Researcher: An aspartate on one of the target's helices sits against this nanobody's CDR3 loop. The target is an ANTAR domain-containing protein from Micromonosporaceae, possibly just one domain of it.

Target sequence: MQTALRSRVLIEQAKGVLAERLKLDMAEAFTLLRGDARNHNRRLSDLAQAIVDGTEQIPPATVANPPR

Starting nanobody: QVQLVESGGGLVQPGGSLRLSCVDSRSIISTSIPNWYRQAPGKERELVAALTTGGNARYADSVKGRFTISRDNAKNTVYLQMRDLKPEDTAVYYCNLLSLSGGPSGPWGQGTQVTVSS

This is the structural model for those sequences.
Amino acid sequence: MQTALRSRVLIEQAKGVLAERLKLDMAEAFTLLRGDARNHNRRLSDLAQAIVDGTEQIPPATVANPPR
Amino acid sequence: QVQLVESGGGLVQPGGSLRLSCVDSRSIISTSIPNWYRQAPGKERELVAALTTGGNARYADSVKGRFTISRDNAKNTVYLQMRDLKPEDTAVYYCNLLSLSGGPSGPWGQGTQVTVSS
Repeated sequence: MQTALRSRVLIEQAKGVLAERLKLDMAEAFTLLRGDARNHNRRLSDLAQAIVDGTEQIPPATVANPPR
Repeated sequence: QVQLVESGGGLVQPGGSLRLSCVDSRSIISTSIPNWYRQAPGKERELVAALTTGGNARYADSVKGRFTISRDNAKNTVYLQMRDLKPEDTAVYYCNLLSLSGGPSGPWGQGTQVTVSS
């Protein structure tokens, strides 16, 4: 029961991080988050947790080179 | 990372125009942030333009006002319209999709060569 609520909180927090760092609105941030999770076959909540924890590095919107 | 194929480059005089295309075989452009990069000889690859999931475009200062990024979701294609081209724009141009998951960036395509010379 609390697991579903915690997952929703993590997803909202991850959207906030993406919106701030990439200068997206919340709808854009959610579209990106969900699309990236689907494209990499990851659970949305796991990706959200990794973004909130800082385990995933979010590239800046103006990155001159691809990641790594 | 999805297969993206660049085309539309060529030789053009200063002040000229070209439109580059980037075709996405998996139809994920609408839920991603497509980017255009370029790499000139002896320089690092640099971000030129990006198009957000909501359709907002962003540009490097060096191309702002001259380049326009767009997409056509029905054709699974991202465009870079380049106008008022300068010799400094000479480079190989690449497209890619922004990735959050820190996995491999995926293979870069061969790119498309743009050469601006008098």

Numbering runs sequentially along each chain, without an antibody scheme. How does the starting design sit?

Modeller: That aspartate, the target's Asp36, hydrogen-bonds to the binder's Leu100 backbone and Ser101. Leu100 also rests on the target's Leu18, Leu32 and Leu33, while CDR2 bonds to its Glu28. All structures and binding effects here are computed and would need experimental confirmation.

Researcher: Estimate how binding responds to glutamate in place of Thr53, isoleucine in place of Leu98 and alanine in place of Gly102.

Modeller: It likely weakens. Thr53 bonds to the target's Glu28 backbone, Leu98 touches its Leu32 and Pro59, and Gly102 bonds to its Glu56. The variant has no reliable pose. Glutamate near Glu28 could be repelled, but the mutations cannot be separated.

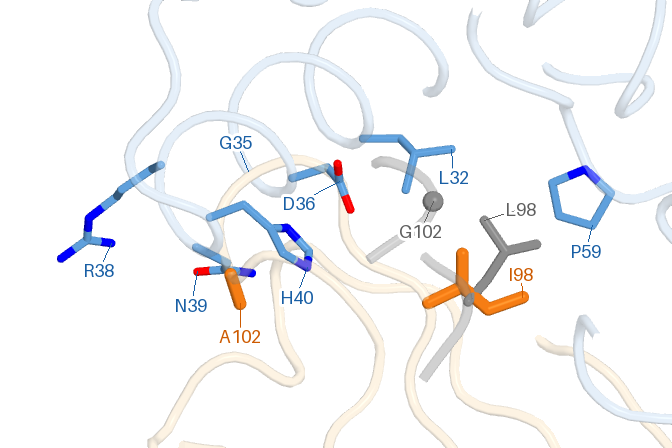
Isoleucine 98 and alanine 102, overlaid on the earlier pose near the target's Leu32, Asp36 and Pro59, with old side chains gray, new ones orange and target residues blue. In every panel, a dashed line is a polar contact in that particular model; some don't hold up in repeat predictions, and the text doesn't count them.

Researcher: Does tyrosine in place of Gly54 make the binder stickier?

Modeller: No, it is predicted to be less sticky. Gly54 bonds through its backbone to the target's Glu28, and with tyrosine no convincing pose emerges. The turn may need glycine's flexibility or lack room for a ring.

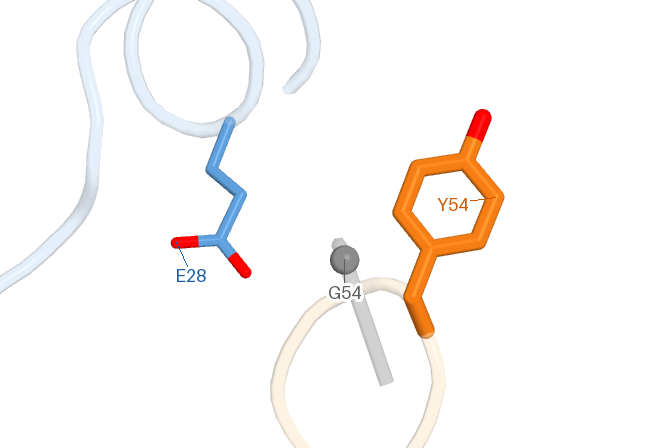
Tyrosine 54, overlaid on the earlier pose beside the target's Glu28.

Researcher: Does asparagine in place of Ser101 enhance affinity?

Modeller: No, predicted affinity is diminished. Ser101 bonds to the target's Asp36 through backbone and side chain and leans on its His40. The variant cannot be placed with confidence, perhaps because a longer amide fits poorly where a short hydroxyl serves.

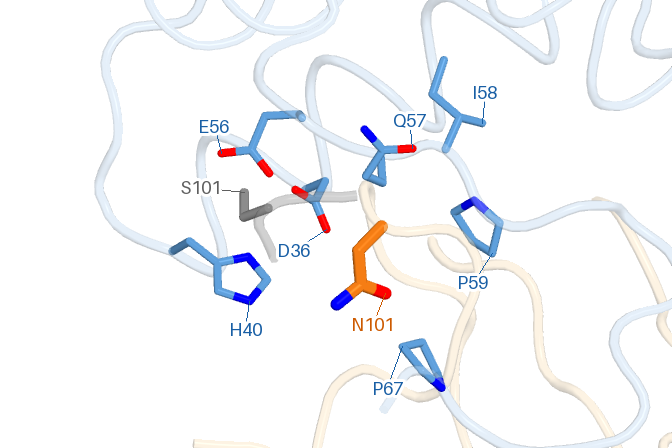
Asparagine 101, overlaid on the earlier pose near the target's Asp36 and His40.

Researcher: Suppose we put leucine in place of Ser32, valine in place of Ile33 and asparagine in place of Thr53. What happens?

Modeller: Binding would probably weaken. Ser32 only grazes the target, but Ile33 covers its Leu24 and Leu32, and Thr53 its Thr31 and Leu32. The new pose is uncertain, so lost nonpolar contact is only a guess. The starting design remains the current lead.

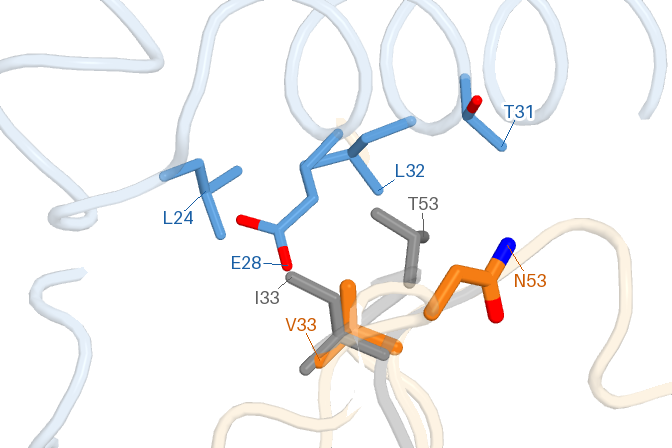
Asparagine 53 and valine 33, overlaid on the earlier pose near the target's Leu24, Glu28, Thr31 and Leu32.

Researcher: Estimate the effect of glycine in place of Pro104.

Modeller: Binding likely improves, making this the current lead. Proline has no lasting target contact and glycine merely brushes the target's Pro59, so contacts explain little. A more flexible CDR3 may settle more easily.

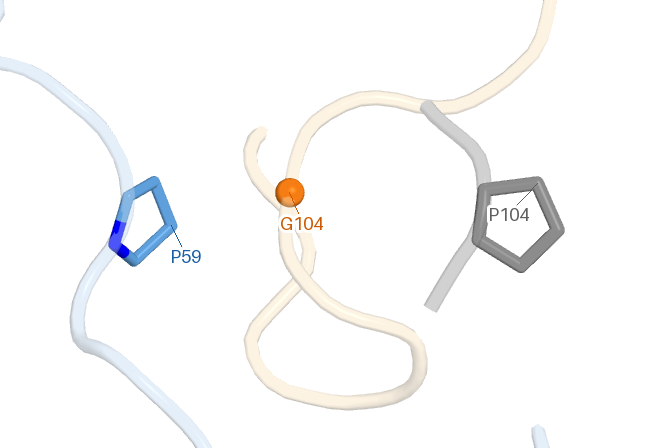
Glycine 104 near the target's Pro59, with the old binder overlaid on the new pose.

Researcher: Is the binder stickier with leucine in place of Tyr59?

Modeller: No, it is modelled as about equally sticky. Neither side chain keeps steady contact with the target, which may explain the indifference. The current lead keeps tyrosine.

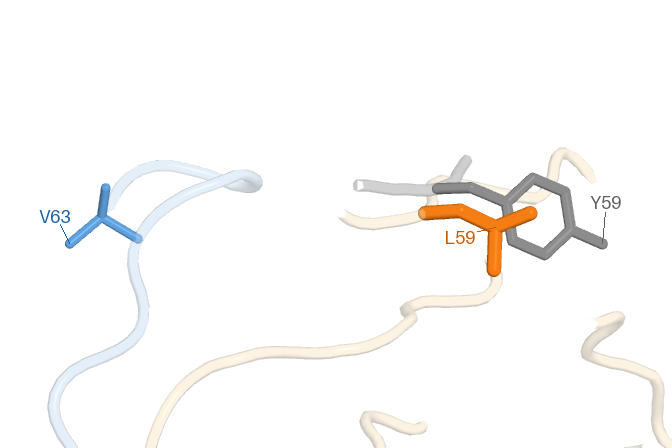
Leucine 59 near the target's Val63.

Researcher: Does tyrosine in place of Ser32 raise affinity over the current lead?

Modeller: No, computed affinity falls. Serine lightly touches the target's Leu32 and Asn39, and the tyrosine variant finds no dependable pose. The loop in this design may not accommodate the ring.

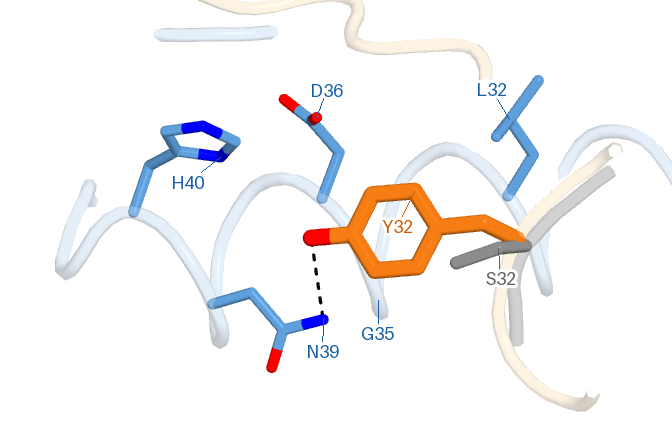
Tyrosine 32 with the target's Leu32, Asp36 and Asn39.

Researcher: What would happen with proline in place of Thr53, threonine in place of Ser101 and arginine in place of Gly102?

Modeller: Binding would likely improve, and all three enter the current lead. Pro53 gives up the bond to the target's Glu28 backbone but rests against Glu28 and Thr31. Thr101 keeps serine's bonds to the target's Asp36 and Arg42 and adds packing against Arg42, plausibly through its methyl group. Arg102 retains the backbone bond to the target's Glu56, and the binder's Leu100 now reaches the target's Leu47. No single mutation can take the credit.

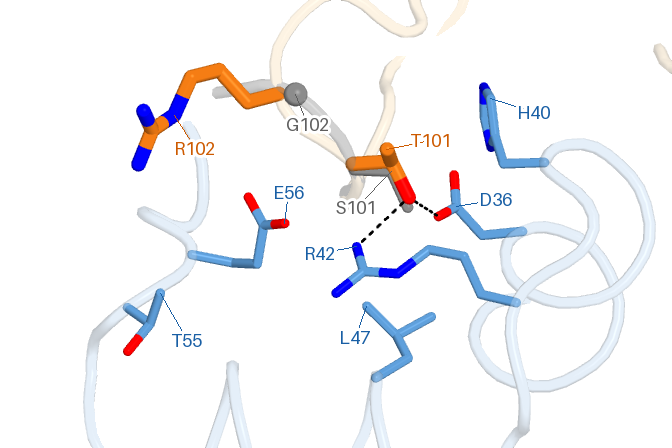
Threonine 101 and arginine 102 with the target's Asp36, His40, Arg42 and Glu56.

Researcher: Estimate the effect of alanine in place of the binder's Thr31, tyrosine in place of Ser32 and threonine in place of Pro34.

Modeller: Binding likely improves, and this becomes the current lead. Where serine hardly touches, Tyr32 lies on the target's Leu32 and Asp36 and hydrogen-bonds to Asp36 and Asn39. Ala31 makes lighter contact than threonine, and position 34 stays off the interface. The binder's Ile33 gains the target's Leu22, and Leu100 its Ile58. Since tyrosine alone fares poorly in the earlier design, its new neighbours or the intervening mutations may let it fit.

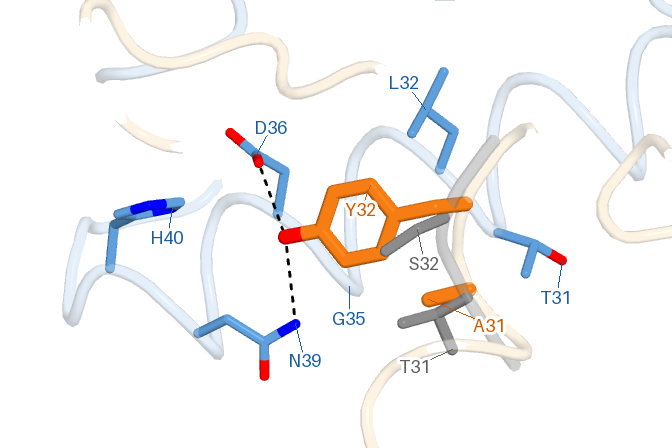
Tyrosine 32 and alanine 31 with the target's Thr31, Leu32, Asp36 and Asn39.

Researcher: Do leucine in place of Ile28, histidine in place of Tyr32 and tyrosine in place of Thr101 make it stickier?

Modeller: No, it is predicted to be far less sticky. Leu28 still meets the target's Asn39, but His32 lacks tyrosine's hydrogen bonds, and Tyr101 keeps only the contact with the target's His40. The binder's Ser99 also loses its bond to the target's Asp36, and Leu100 loses some packing. Stripping Asp36 of partners is a plausible cause.

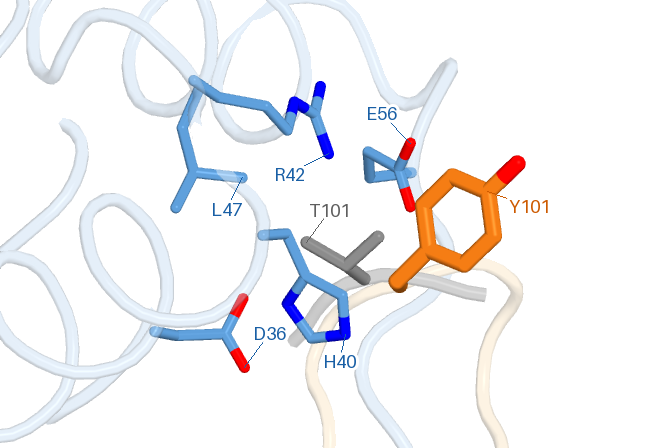
Tyrosine 101 with the target's Asp36, His40 and Arg42.

Researcher: Does histidine in place of Tyr32, alone, enhance affinity?

Modeller: No, expected affinity is diminished. Histidine touches the target's Gly35 and Asn39 without bonding to Asp36 or Asn39, and a new bond from the binder's Gly104 backbone to the target's His40 does not make up for it. Tyrosine's longer reach and hydroxyl appear to matter here.

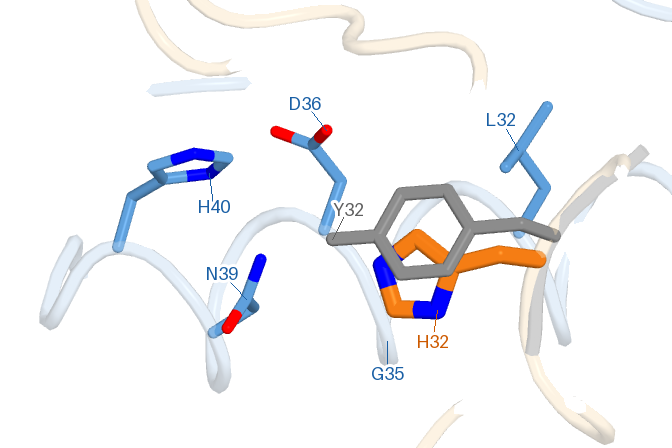
Histidine 32 with the target's Gly35, Asp36 and Asn39.

Researcher: Suppose we introduce tryptophan in place of Tyr32, threonine in place of Ile33 and aspartate in place of Ser99. What follows?

Modeller: Binding would probably weaken greatly, with no trustworthy pose. Tryptophan lacks tyrosine's hydroxyl, threonine brings polarity to the target's Leu22 and Leu24, and aspartate puts negative charge where serine bonds to the target's Asp36. Any of these could contribute.

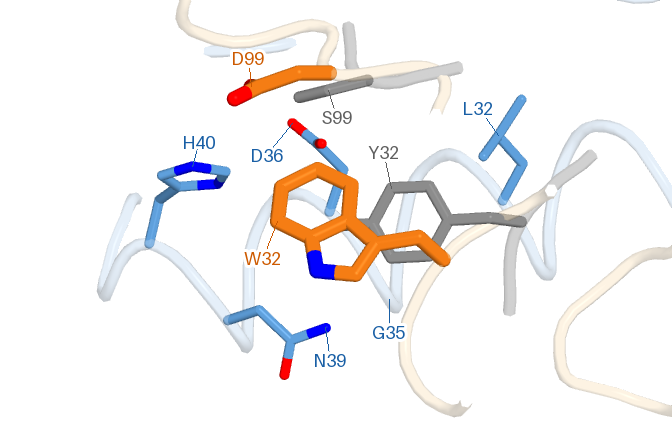
Tryptophan 32 and aspartate 99 with the target's Leu32, Asp36 and His40.

Researcher: Estimate how histidine in place of Ser99 affects binding.

Modeller: It likely improves binding, and joins the current lead. Serine bonds to the target's Asp36, while histidine bonds to both Asp36 and His40. Its ring can donate and accept hydrogen bonds, and that bridge seems to outweigh the binder's Leu100 losing touch with the target's Ile51.

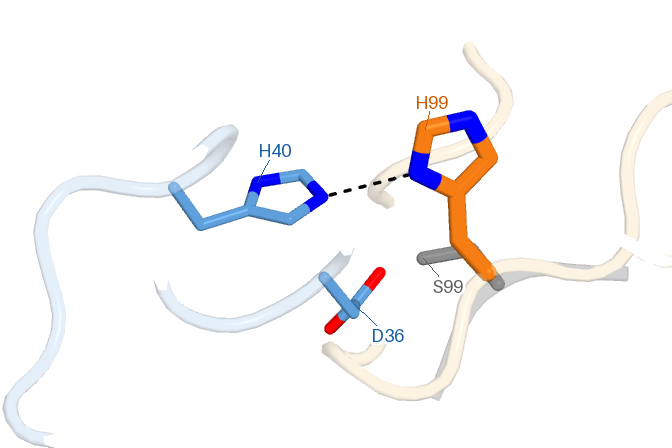
Histidine 99 with the target's Asp36 and His40.

Researcher: Is it stickier with lysine in place of Thr52, phenylalanine in place of Gly55 and threonine in place of Tyr59?

Modeller: No, the prediction is far less sticky, and no pose is well supported. Thr52 bonds to the target's Glu28 and sits on its Leu24, whereas Gly55 and Tyr59 only skim the surface. Lysine might seem suited to a glutamate, but it or phenylalanine may crowd this turn.

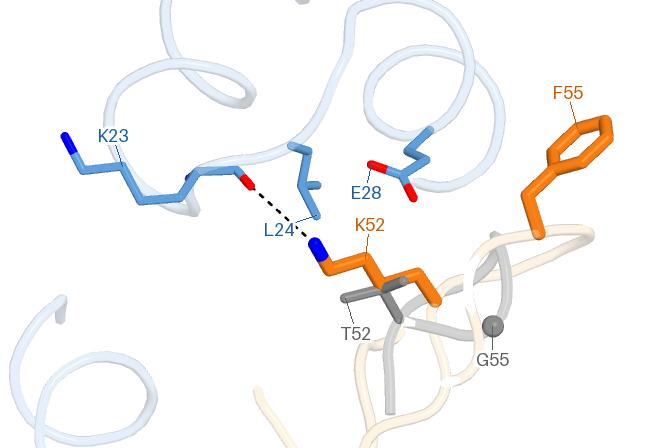
Lysine 52 and phenylalanine 55 with the target's Lys23, Leu24 and Glu28.

Researcher: Does asparagine in place of Pro53 enhance affinity?

Modeller: No, modelled affinity drops. Asparagine gains a bond to the target's Glu28 backbone but gives up proline's contact with the target's Thr31, and the binder's Ile28 leaves the target's Asn39. Packing or loop rigidity may count for more here than that hydrogen bond.

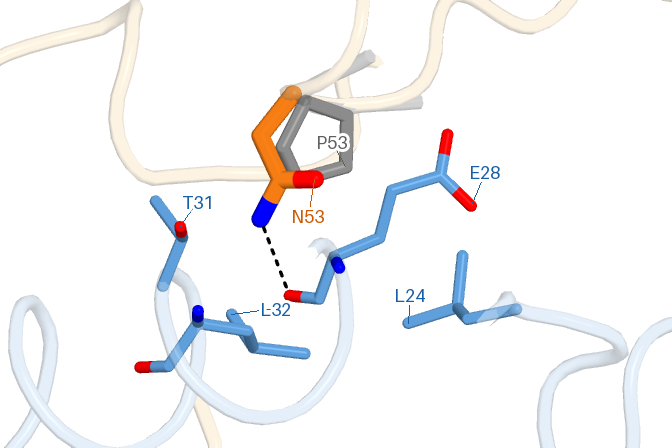
Asparagine 53 with the target's Glu28 and Thr31.

Researcher: What would serine in place of Asn56, isoleucine in place of Tyr59 and aspartate in place of Leu98 do?

Modeller: Binding would probably weaken sharply. Serine loses asparagine's bond to the target's Glu28, and Ile59 makes no steady contact. Asp98 trades leucine's contact with the target's Leu22 for its Pro59, putting charge in nonpolar surroundings, which is probably costly. The binder shifts, and His99 loses its bond to the target's His40.

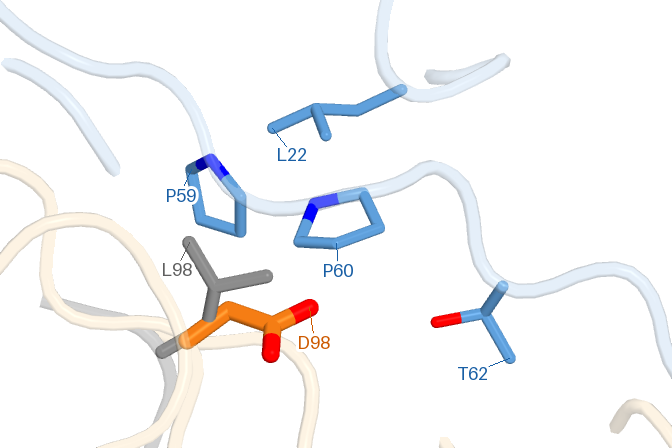
Aspartate 98 with the target's Leu22, Pro59 and Thr62.

Researcher: Estimate the effect of tryptophan in place of both Tyr59 and Leu98, with histidine in place of Thr101.

Modeller: Binding is likely much impaired. Trp59 has no steady contact, while Trp98 touches more of the target than leucine, adding Leu32, Pro59 and Thr62. His101 bonds to the target's Asp36 and Glu56 but loses the Arg42 bond and the backbone bond to Asp36. The pose moves, and Tyr32 no longer bonds to Asp36. Extra bulk may displace well-fitted contacts.

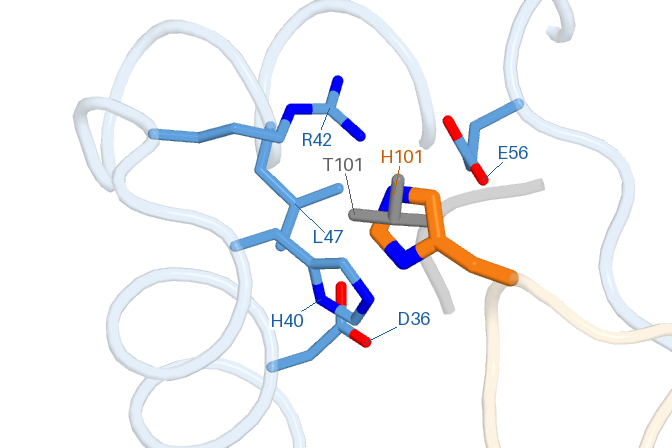
Histidine 101 with the target's Asp36, His40, Arg42 and Glu56.

Researcher: Do alanine in place of Arg26, methionine in place of Ser30 and threonine in place of Tyr32 make it stickier?

Modeller: No, it is expected to be less sticky. Positions 26 and 30 have little target contact before or after. Thr32 only grazes the target's Leu32, losing tyrosine's bonds to Asp36 and Asn39, and the binder's His99 stops bonding to the target's His40. This fits a need for tyrosine, though it is not isolated here.

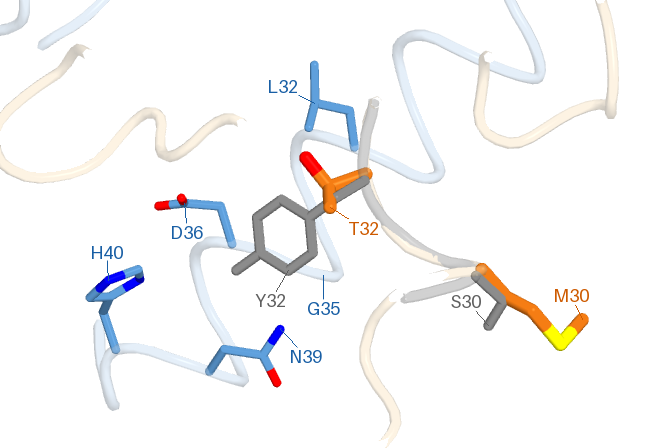
Threonine 32 and methionine 30 with the target's Leu32, Asp36 and Asn39.

Researcher: Which design is best overall?

Modeller: The one that gains histidine at 99, carrying Ala31, Tyr32, Thr34, Pro53, His99, Thr101, Arg102 and Gly104. It is predicted to bind far better than the start, with a confidently modelled interface.

Final sequence: QVQLVESGGGLVQPGGSLRLSCVDSRSIISAYITNWYRQAPGKERELVAALTPGGNARYADSVKGRFTISRDNAKNTVYLQMRDLKPEDTAVYYCNLLHLTRGGSGPWGQGTQVTVSS

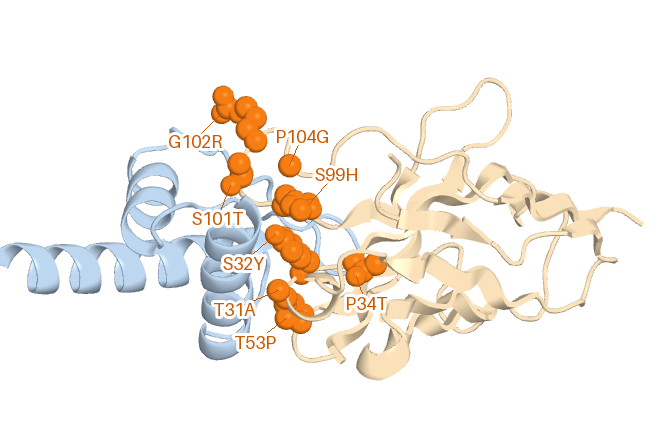
The final complex, with the target pale blue, the binder pale orange and side chains that differ from the start as orange spheres.

Researcher: What does this target want from a binder?

Modeller: The predictions favor surrounding its Asp36 with hydrogen-bond partners: tyrosine at binder position 32, also reaching the target's Asn39; histidine at 99, bridging to its His40; and a small hydroxyl side chain at 101, also meeting its Arg42. The binder's Ile33, Leu98 and Leu100 supply aliphatic cover for the target's leucine-rich patch. In CDR2, Thr52, Gly54 and Asn56 hold the target's Glu28, Pro53 rests on its Thr31, and Arg58 bonds to its backbone at Leu22 and Lys23. Glycine is favored over proline at 104.

The predictions disfavor tyrosine at 54 and asparagine at 53 or 101. Less certainly, since those mutations come in groups, they argue against rings at 101, acidic side chains at 53, 98 or 99, and extra bulk at 52, 55 or 98. Tyrosine at 32 is favored only alongside the other mutations, so a side chain has to be judged in the design that carries it.